Scientist: The target is a thioesterase domain-containing protein, and the binder is a 93-residue minibinder. How does the starting design sit?
Target: MSDSFLTILPQLAAGAAHTGALGFAFDGLHDGEPRIRVPWREDLVGDPDSGVFAGGLVTTLLDHIGGLAVWTALDAYQPIATVDLRVDYMRAARPHRDLLAQGVCYRMTHTIAFVRAWAFEDDPSDPVAAAQSAYIFNPSRERLAGEAA
Starting binder: GELEEMYKIMMEELEFMEEILEKLIEKYEKKGKTKSPVYHWLESLLSQVKMIKDVLEELYDGGDEDDLEILLALVMRFVARNLGELLAFMKHQ

Here is the predicted structure of the unmutated complex.
Amino acid sequence: MSDSFLTILPQLAAGAAHTGALGFAFDGLHDGEPRIRVPWREDLVGDPDSGVFAGGLVTTLLDHIGGLAVWTALDAYQPIATVDLRVDYMRAARPHRDLLAQGVCYRMTHTIAFVRAWAFEDDPSDPVAAAQSAYIFNPSRERLAGEAA
Amino acid sequence: GELEEMYKIMMEELEFMEEILEKLIEKYEKKGKTKSPVYHWLESLLSQVKMIKDVLEELYDGGDEDDLEILLALVMRFVARNLGELLAFMKHQ
């Protein structure tokens, strides 16, 4: 893991403007794999004006931790896109508890990354939800030119 | 062959999705609904479609047959799920 990439991990975990409003925070590397923590907030659990964020929050978190896992495996930021995200919802998240997610990029081709991810309060063996996902990353012109050489 | 035909079919489906998404996004923008969760869903999906098309084209042009085959299988599921959801959304508008 390069020092320059380690420096930007907290920013990548926090995400873009609308995702950043959810309070995603980098929660370290566990055996080299990234975690995100969502600190508990009253407005994330039961805002009647915007509907229930719990399900949509969990899905967004699993997609985002998957992207972070891909960047961690690449040891660099580059644009990626989700092409497949399959989520098993096992139970509702408990209120008044931070939510954690961990993602593992377990296979990568030249352009495709495969991820497993889990959302949980404290015990990853008792997840709120789990995901199997795939992301694409755009091959650079330099990389394609290198293949031709 | 079969890979070329799959590529053409998936690109046509992605182009169809892109057209639908652009029209729906324009409708939301004209109504000033750009802070809606639906608008963000449509924008995110359009961004995904565009990047998928770009990567498919580069793999096809670059002759990376192994990755192209893998990605086409993933895109088939992506289209089946997301186009179906998009069309269902349109029926309930």
């Amino acid at each position: 893991m390069s020092d320059s990439f380690l420096t930007i991990l907290p920013q990548l975990a926090a995400g873009a403007a609308h995702t950043g409003a959810l309070g995603f925070a980098f929660d370290g590397l566990h055996d080299g794999e990234p975690r995100i923590r969502v600190p508990w907030r009253e407005d994330l659990v039961g805002d009647p004006d915007s509907g229930v964020f719990a399900g949509g929050l969990v899905t967004t978190l699993l997609d985002h931790i998957g992207g972070l896992a891909v960047w961690t495996a690449l040891d660099a930021y580059q644009p990626i896109a989700t092409v497949d995200l399959r989520v098993d919802y096992m139970r509702a998240a408990r209120p008044h508890r931070d939510l954690l997610a961990q993602g593992v990029c377990y296979r990568m081709t030249h352009t495709i990354a495969f991820v497993r991810a889990w959302a949980f309060e404290d015990d990853p063996s008792d997840p709120v939800a789990a995901a199997q996902s795939a992301y694409i990353f755009n091959p650079s012109r330099e990389r394609l030119a290198g293949e031709a050489a | 062959g079969e890979l070329e035909e799959m590529y053409k079919i998936m690109m046509e489906e992605l182009e169809f999705m892109e057209e639908i998404l652009e029209k729906l996004i324009e409708k939301y923008e004209k109504k000033g609904k750009t802070k809606s969760p639906v608008y963000h869903w449509l924008e995110s999906l359009l961004s995904q479609v565009k990047m998928i098309k770009d990567v498919l084209e580069e793999l096809y042009d670059g002759g990376d047959e192994d990755d192209l085959e893998i990605l086409l299988a993933l895109v088939m599921r992506f289209v089946a799920r997301n186009l179906g959801e998009l069309l269902a959304f349109m029926k309930h508008q």

Colleague: Everything here, poses and binding effects alike, is computed; nothing has been measured. In the model, the binder's helices 2 and 3 lie against the target. From helix 2, Met51, Ile52 and Val55 reach a greasy patch that includes the target's Ile80, Val83 and Ile136. From helix 3, Ile70, Leu71, Leu74 and Phe78 add more hydrophobic contact, Asp67 hydrogen-bonds around the target's Thr109, His110 and Thr111, and Arg77 forms a salt bridge with the target's Asp84.

Scientist: Quick sanity check on Glu58Asn with Val75Phe, one on helix 2 and one on helix 3: gain, loss, or wash?

Colleague: Loss, and a large predicted one. Glu58 only grazes the target's Asn138 and Leu144, and Val75 has no steady contact. With both mutations the model no longer places the binder reliably, so contacts can't explain the drop or say which mutation matters more. The starting design remains the current lead.

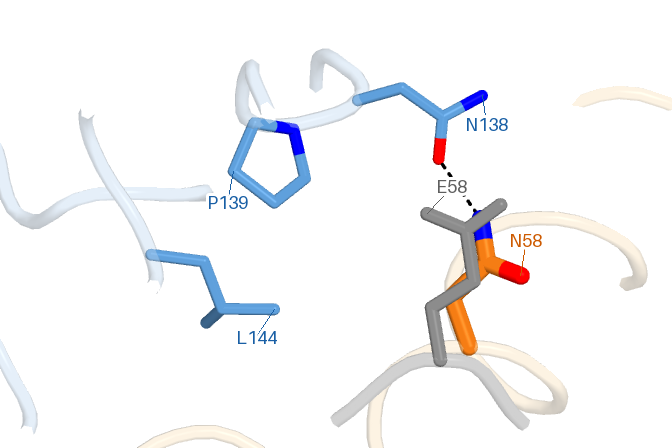
Glu58Asn, with the old side chain in gray, the new one in orange and the target's Asn138, Pro139 and Leu144 in blue. These views use one predicted model apiece and draw its polar contacts as dashes; some don't hold up in repeat predictions, and the text doesn't count them.

Scientist: For my report I need a short answer: what is the expected effect on binding of Asp67Ser plus Leu71Tyr, both on helix 3?

Colleague: Expected to diminish it greatly. Asp67 holds the hydrogen bonds to the target's 109–111 loop, and Leu71 sits against the target's Ile136. The mutant has no dependable pose, so its new contacts are unknown. Perhaps the smaller, uncharged serine and the bulkier, more polar tyrosine both fit poorly, but the pair can't be separated. The lead is unchanged.

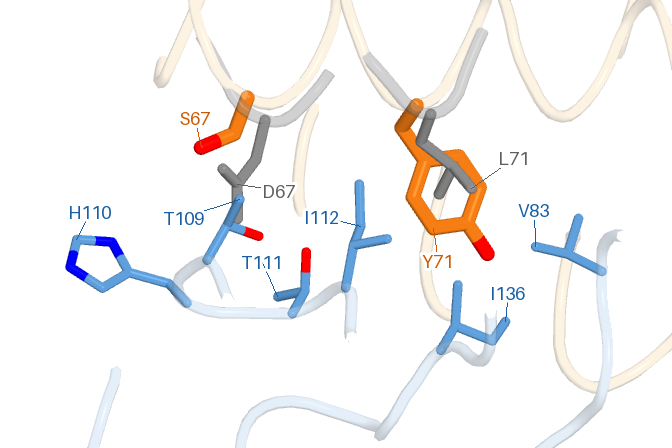
Asp67Ser and Leu71Tyr laid onto the earlier design's pose, with the target's Val83, Thr109, His110, Thr111, Ile112 and Ile136.

Scientist: Indicate whether Glu26Lys on helix 1 with Gln48Arg on helix 2 raises, lowers, or preserves binding to the target.

Colleague: Raises it, according to the prediction. Gln48 only brushes the target's Ala81 and Thr82; Arg48 lies against Ala81 and hydrogen-bonds to the backbone of Thr82. Residue 26 has no steady target contact before or after. The longer, charged arginine is a plausible source of the gain, though the mutations aren't tested apart. Both carry forward in the current lead.

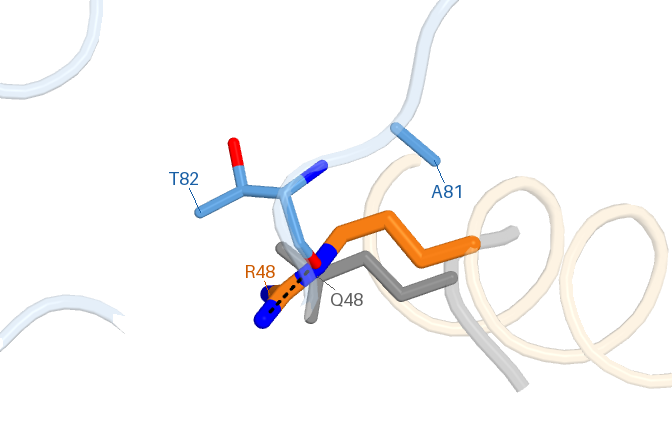
Gln48Arg, with the target's Ala81 and Thr82.

Scientist: Label the Leu71Ile, Val75Trp mutant, changed twice on helix 3, as gain, loss, or neutral with respect to binding.

Colleague: Loss, predicted to be large. In the lead, Leu71 touches the target's Val83 and Ile136; Ile71 keeps Ile136 and swaps Val83 for Ile112. Trp75 finds no steady contact, where Val75 had a faint one with Val83. Arg48 also loses its hydrogen bond to Thr82's backbone, and Leu74 its contact with Ala134. One inference is that the bulky tryptophan disturbs the packing, but Leu71Ile may contribute. The lead stays.

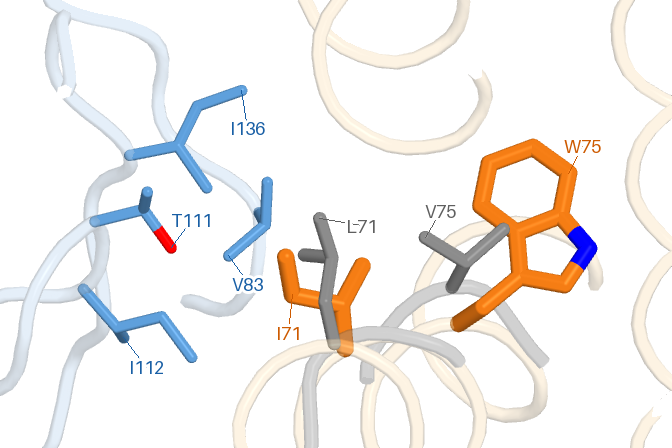
Leu71Ile and Val75Trp, with the target's Val83, Thr111, Ile112 and Ile136.

Scientist: Quick sanity check on Asp54Glu on helix 2 with Asp67Leu on helix 3: gain, loss, or wash?

Colleague: Loss, by prediction, though not among the large ones. Leu67 still rests on the target's Thr109 and His110, but every hydrogen bond Asp67 made there is gone. Glu54 adds only a glancing touch on Asn138. Leucine can't replace aspartate's polar contacts, which probably hurts, although Asp54Glu came along too. The lead is kept.

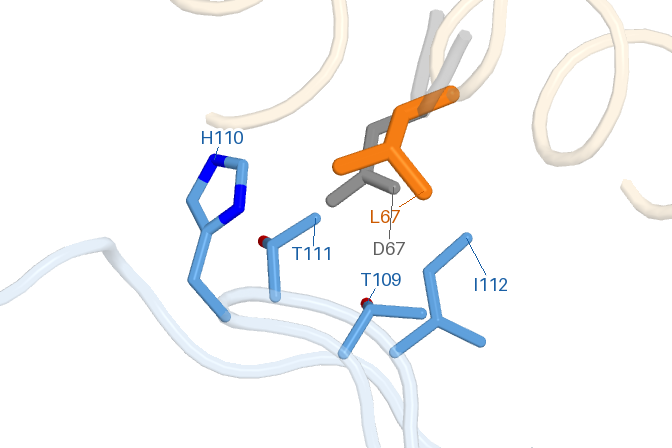
Asp67Leu, with the target's Thr109, His110, Thr111 and Ile112.

Scientist: For the report again: what is the expected effect on binding of His40Thr and Glu58Gln, both on helix 2?

Colleague: Expected to have almost no effect. Thr40 still sits against the target's His18, as His40 does. Glu58 lightly touches Pro139 and Arg143 in the lead, while Gln58 hydrogen-bonds to Asn138. That extra bond brings no visible benefit, and the contacts don't say why. Neither mutation is carried forward.

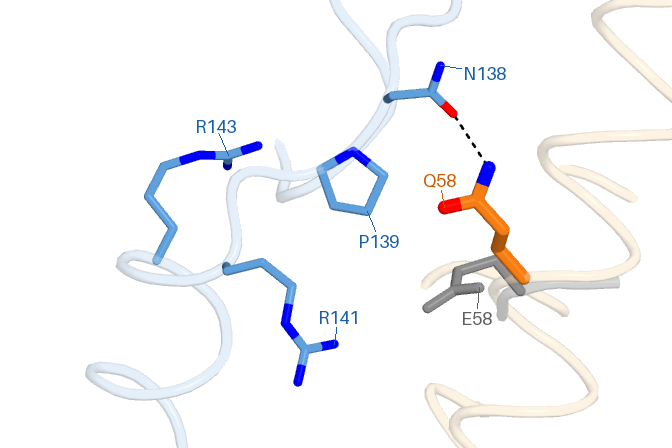
Glu58Gln, with the target's Asn138, Pro139, Arg141 and Arg143.

Scientist: Indicate whether His40Ser with Leu59Ala, again both on helix 2, raises, lowers, or preserves binding.

Colleague: Lowers it, and the predicted drop is large. Ser40 keeps contact with the target's His18 and even gains a hydrogen bond to it. Ala59, however, loses Leu59's contact with Thr111, and Asp67 loses its hydrogen bonds to the backbone of His110 and Thr111. The likelier culprit is the shortened side chain at 59, but that is inference from a paired change. The lead stands.

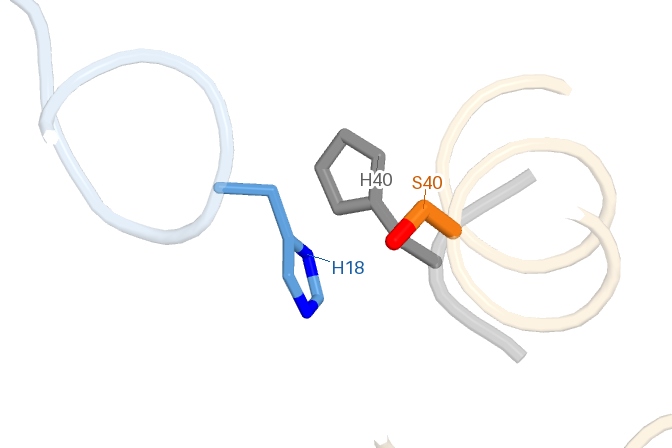
His40Ser, with the target's His18.

Scientist: Label His40Leu on helix 2 with Ile70Trp on helix 3 as gain, loss, or neutral.

Colleague: Loss, a large one in the prediction. Leu40 still covers the target's His18. Ile70 leans on Ile112, whereas Trp70 turns to Phe114 instead. Tryptophan is much larger than isoleucine and may not fit the same space, though the contacts alone don't prove it. The lead is unchanged.

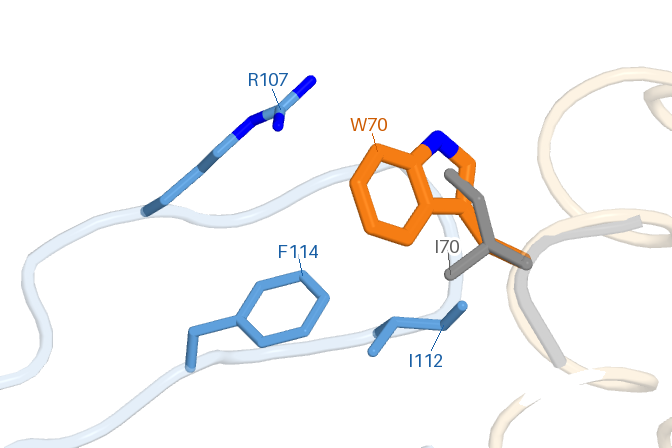
Ile70Trp, with the target's Arg107, Ile112 and Phe114.

Scientist: Quick sanity check on Ile70Asn with Leu74Phe, both on helix 3: gain, loss, or wash?

Colleague: Loss, and again a large predicted one. Ile70 contacts the target's Ile112 and Leu74 contacts Ala134, both hydrophobic. The mutant's pose can't be trusted, so there are no new contacts to read. A polar asparagine in a greasy spot is a reasonable suspect, with the larger phenylalanine another. The lead remains.

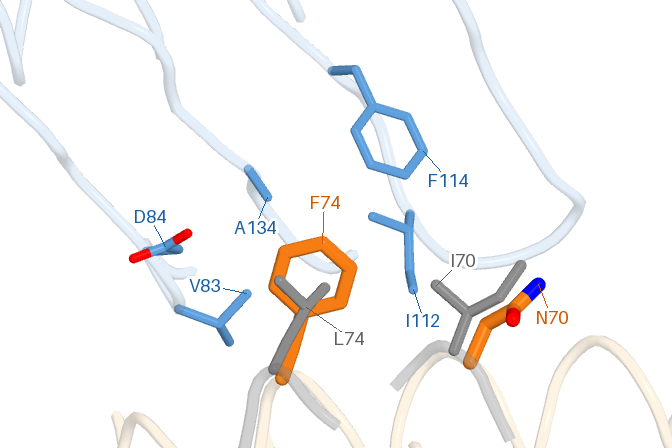
Leu74Phe and Ile70Asn, with the target's Val83, Asp84, Ile112, Phe114 and Ala134.

Scientist: What is the expected effect on binding of Ile52Trp on helix 2 plus Val75Asp on helix 3?

Colleague: Expected to diminish it strongly. Ile52 fills in against the target's Val83 and Ile136, and Val75 just reaches Val83. With tryptophan and aspartate there, no reliable placement emerges. Extra bulk at 52 and a charge near a hydrophobic patch could each be at fault; the data don't divide the blame. The lead is retained.

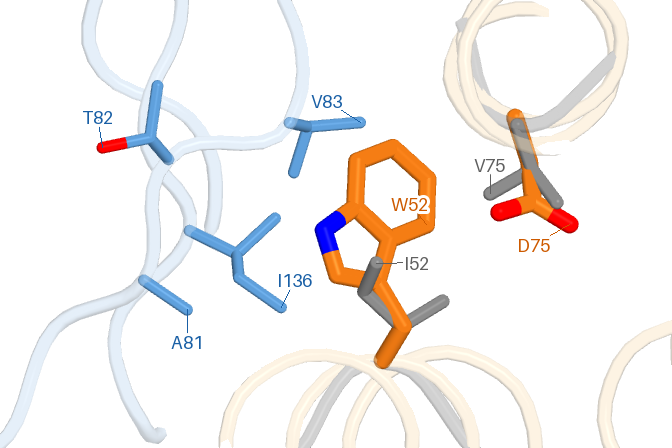
Ile52Trp and Val75Asp laid onto the earlier design's pose, with the target's Ala81, Thr82, Val83 and Ile136.

Scientist: Indicate whether His40Asn on helix 2 with Gly62Ser in a loop raises, lowers, or preserves binding.

Colleague: Preserves it, as far as the prediction can tell. Asn40 keeps touching the target's His18 and adds a hydrogen bond, while residue 62 has no steady contact either way. The added bond seems to be worth little here. Neither mutation enters the lead.

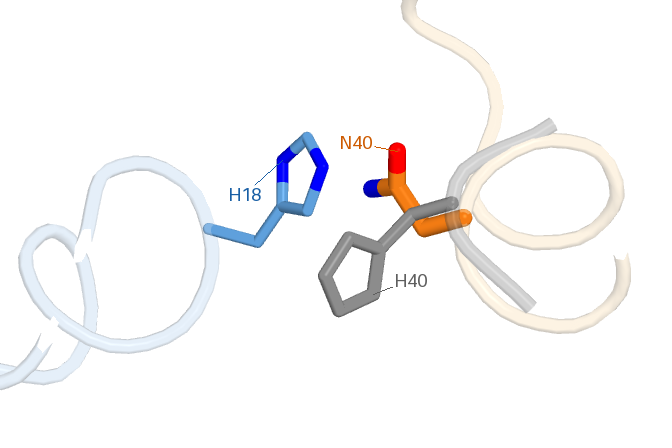
His40Asn, with the target's His18.

Scientist: Label Leu59Phe on helix 2 with Arg81Gln on helix 3 as gain, loss, or neutral.

Colleague: Loss, predicted to be large. Phe59 covers the target's His110 as well as Thr111, yet Asp67 drops its bonds to Thr109 and to the backbone of His110 and Thr111, keeping only one to His110. Arg81 hydrogen-bonds to Leu85's backbone; the shorter, uncharged Gln81 merely skims Asp84. More contact at 59 doesn't offset the polar losses, and either mutation may cause them. The lead holds.

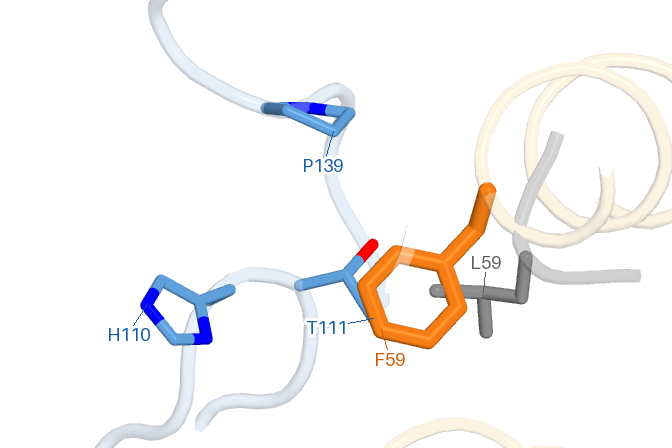
Leu59Phe, with the target's His110, Thr111 and Pro139.

Scientist: Quick sanity check on Ser47Tyr with Glu58Asp, both on helix 2: gain, loss, or wash?

Colleague: Gain, by prediction. Ser47 has no steady contact; Tyr47 lies on the target's Ala81 and hydrogen-bonds to Ile80's backbone. Asp58 forms a salt bridge with Arg141, where Glu58 had only light touches on Pro139 and Arg143. Both changes add plausible contacts, so the credit is shared for now. Both join the current lead.

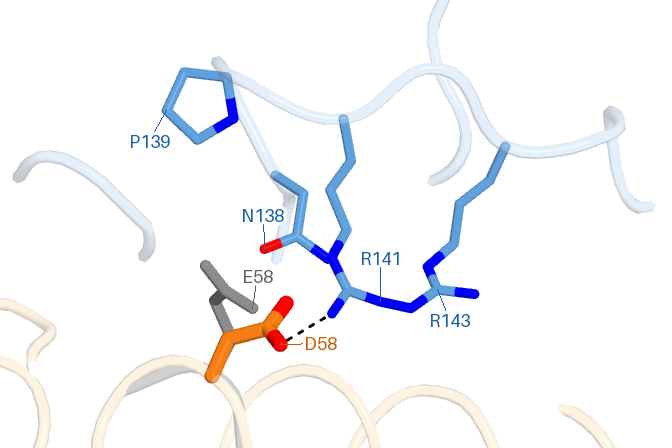
Glu58Asp, with the target's Asn138, Pro139, Arg141 and Arg143.

Scientist: What is the expected effect on binding of Asp58Glu on helix 2, returning the original residue, with Phe89Val on helix 3?

Colleague: Expected to have little or no effect. Glu58 now makes the salt bridge to the target's Arg141 too, plus a hydrogen bond to Asn138. Residue 89 has no steady contact in either version. Since either acid can pair with arginine, this hints that Tyr47 matters more to the previous gain than Asp58 does, without proving it. The lead keeps Asp58 and Phe89.

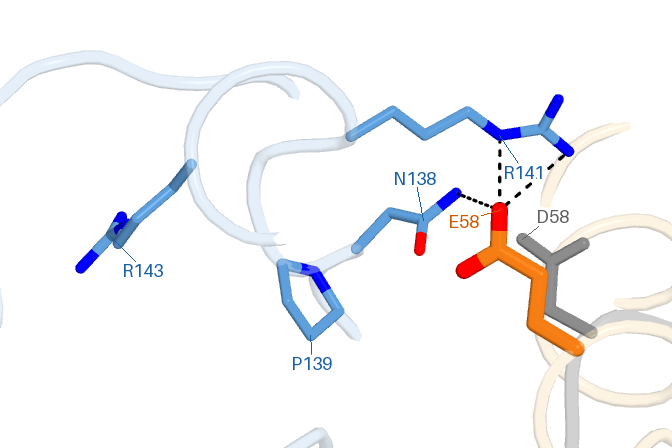
Asp58Glu, with the target's Asn138, Pro139, Arg141 and Arg143.

Scientist: Indicate whether Lys8Glu on helix 1 with Ser36Thr in a loop raises, lowers, or preserves binding.

Colleague: Preserves it, in the model's estimate. Neither position has a steady target contact before or after, which fits the flat result, even with a charge reversal at 8. The lead is unchanged.

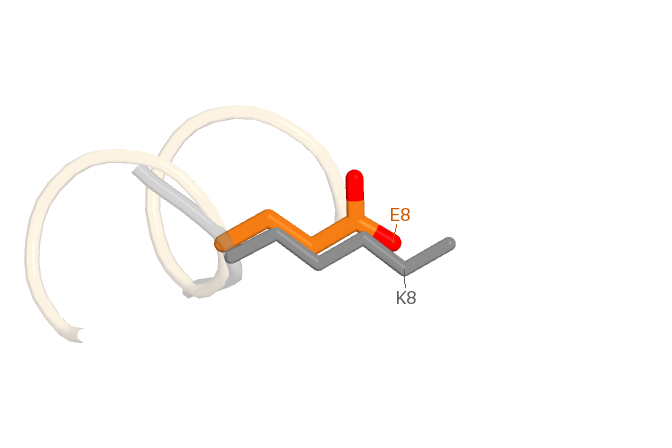
Lys8Glu, with no target residue close enough to be drawn.

Scientist: Label Glu43Lys with Leu59Glu, both on helix 2, as gain, loss, or neutral.

Colleague: Loss, a plain one by prediction. Glu59 gains a hydrogen bond to the target's His110, but Asp67 loses those to Thr109 and the backbone of Thr111, and Met51 loses Ile80. Residue 43 makes no steady contact. Placing a second acid near Asp67's site may disrupt it, though that is inference. The lead stays.

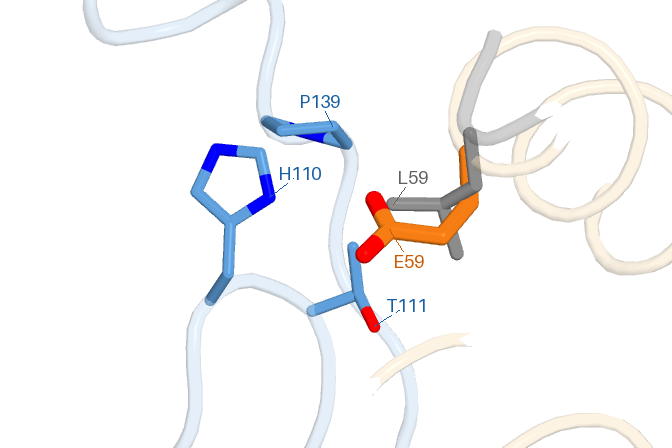
Leu59Glu, with the target's His110, Thr111 and Pro139.

Scientist: So which design finishes as the best?

Colleague: The one with Glu26Lys, Ser47Tyr, Gln48Arg and Glu58Asp. It is predicted to bind far better than the start, with a confidently modelled interface.
Final binder: GELEEMYKIMMEELEFMEEILEKLIKKYEKKGKTKSPVYHWLESLLYRVKMIKDVLEDLYDGGDEDDLEILLALVMRFVARNLGELLAFMKHQ

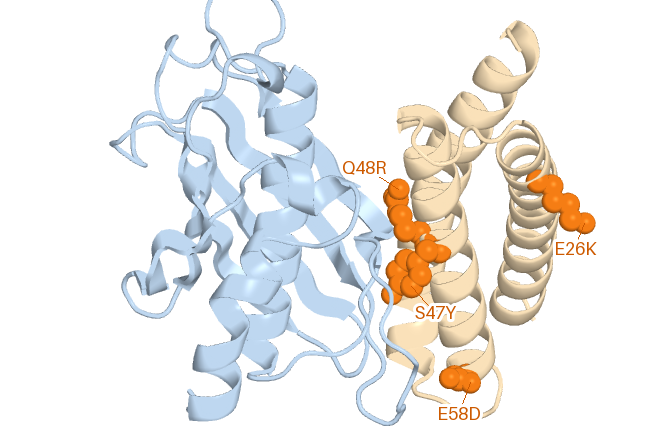
The whole final complex, target pale blue and binder pale orange, with the side chains that differ from the start as orange spheres.

Scientist: What does this target want from a binder?

Colleague: The predictions favor a compact hydrophobic core: Met51, Ile52 and Val55 on helix 2, with Ile70, Leu71, Leu74 and Phe78 on helix 3, facing target residues such as Val83, Ile112 and Ile136. Swaps tried at 52, 70, 71 and 74 all came with large predicted losses, always in pairs, so avoid extra bulk or polarity there but hold each single lesson loosely. The same caution covers Val75, where phenylalanine, tryptophan and aspartate all sat in failing pairs.

Around that core, polar side chains should meet polar partners. Keep aspartate at 67 for the 109–111 loop; serine and leucine both accompanied losses. Keep leucine at 59, since alanine, phenylalanine and glutamate all coincided with weaker Asp67 bonding. Arginine at 48 and tyrosine at 47 suit the 80–82 stretch, an acid at 58 suits Arg141, and Arg77 pairs with Asp84. Position 40 looks tolerant: threonine and asparagine changed little. And a new hydrogen bond is no guarantee of a gain, especially if it costs contacts elsewhere.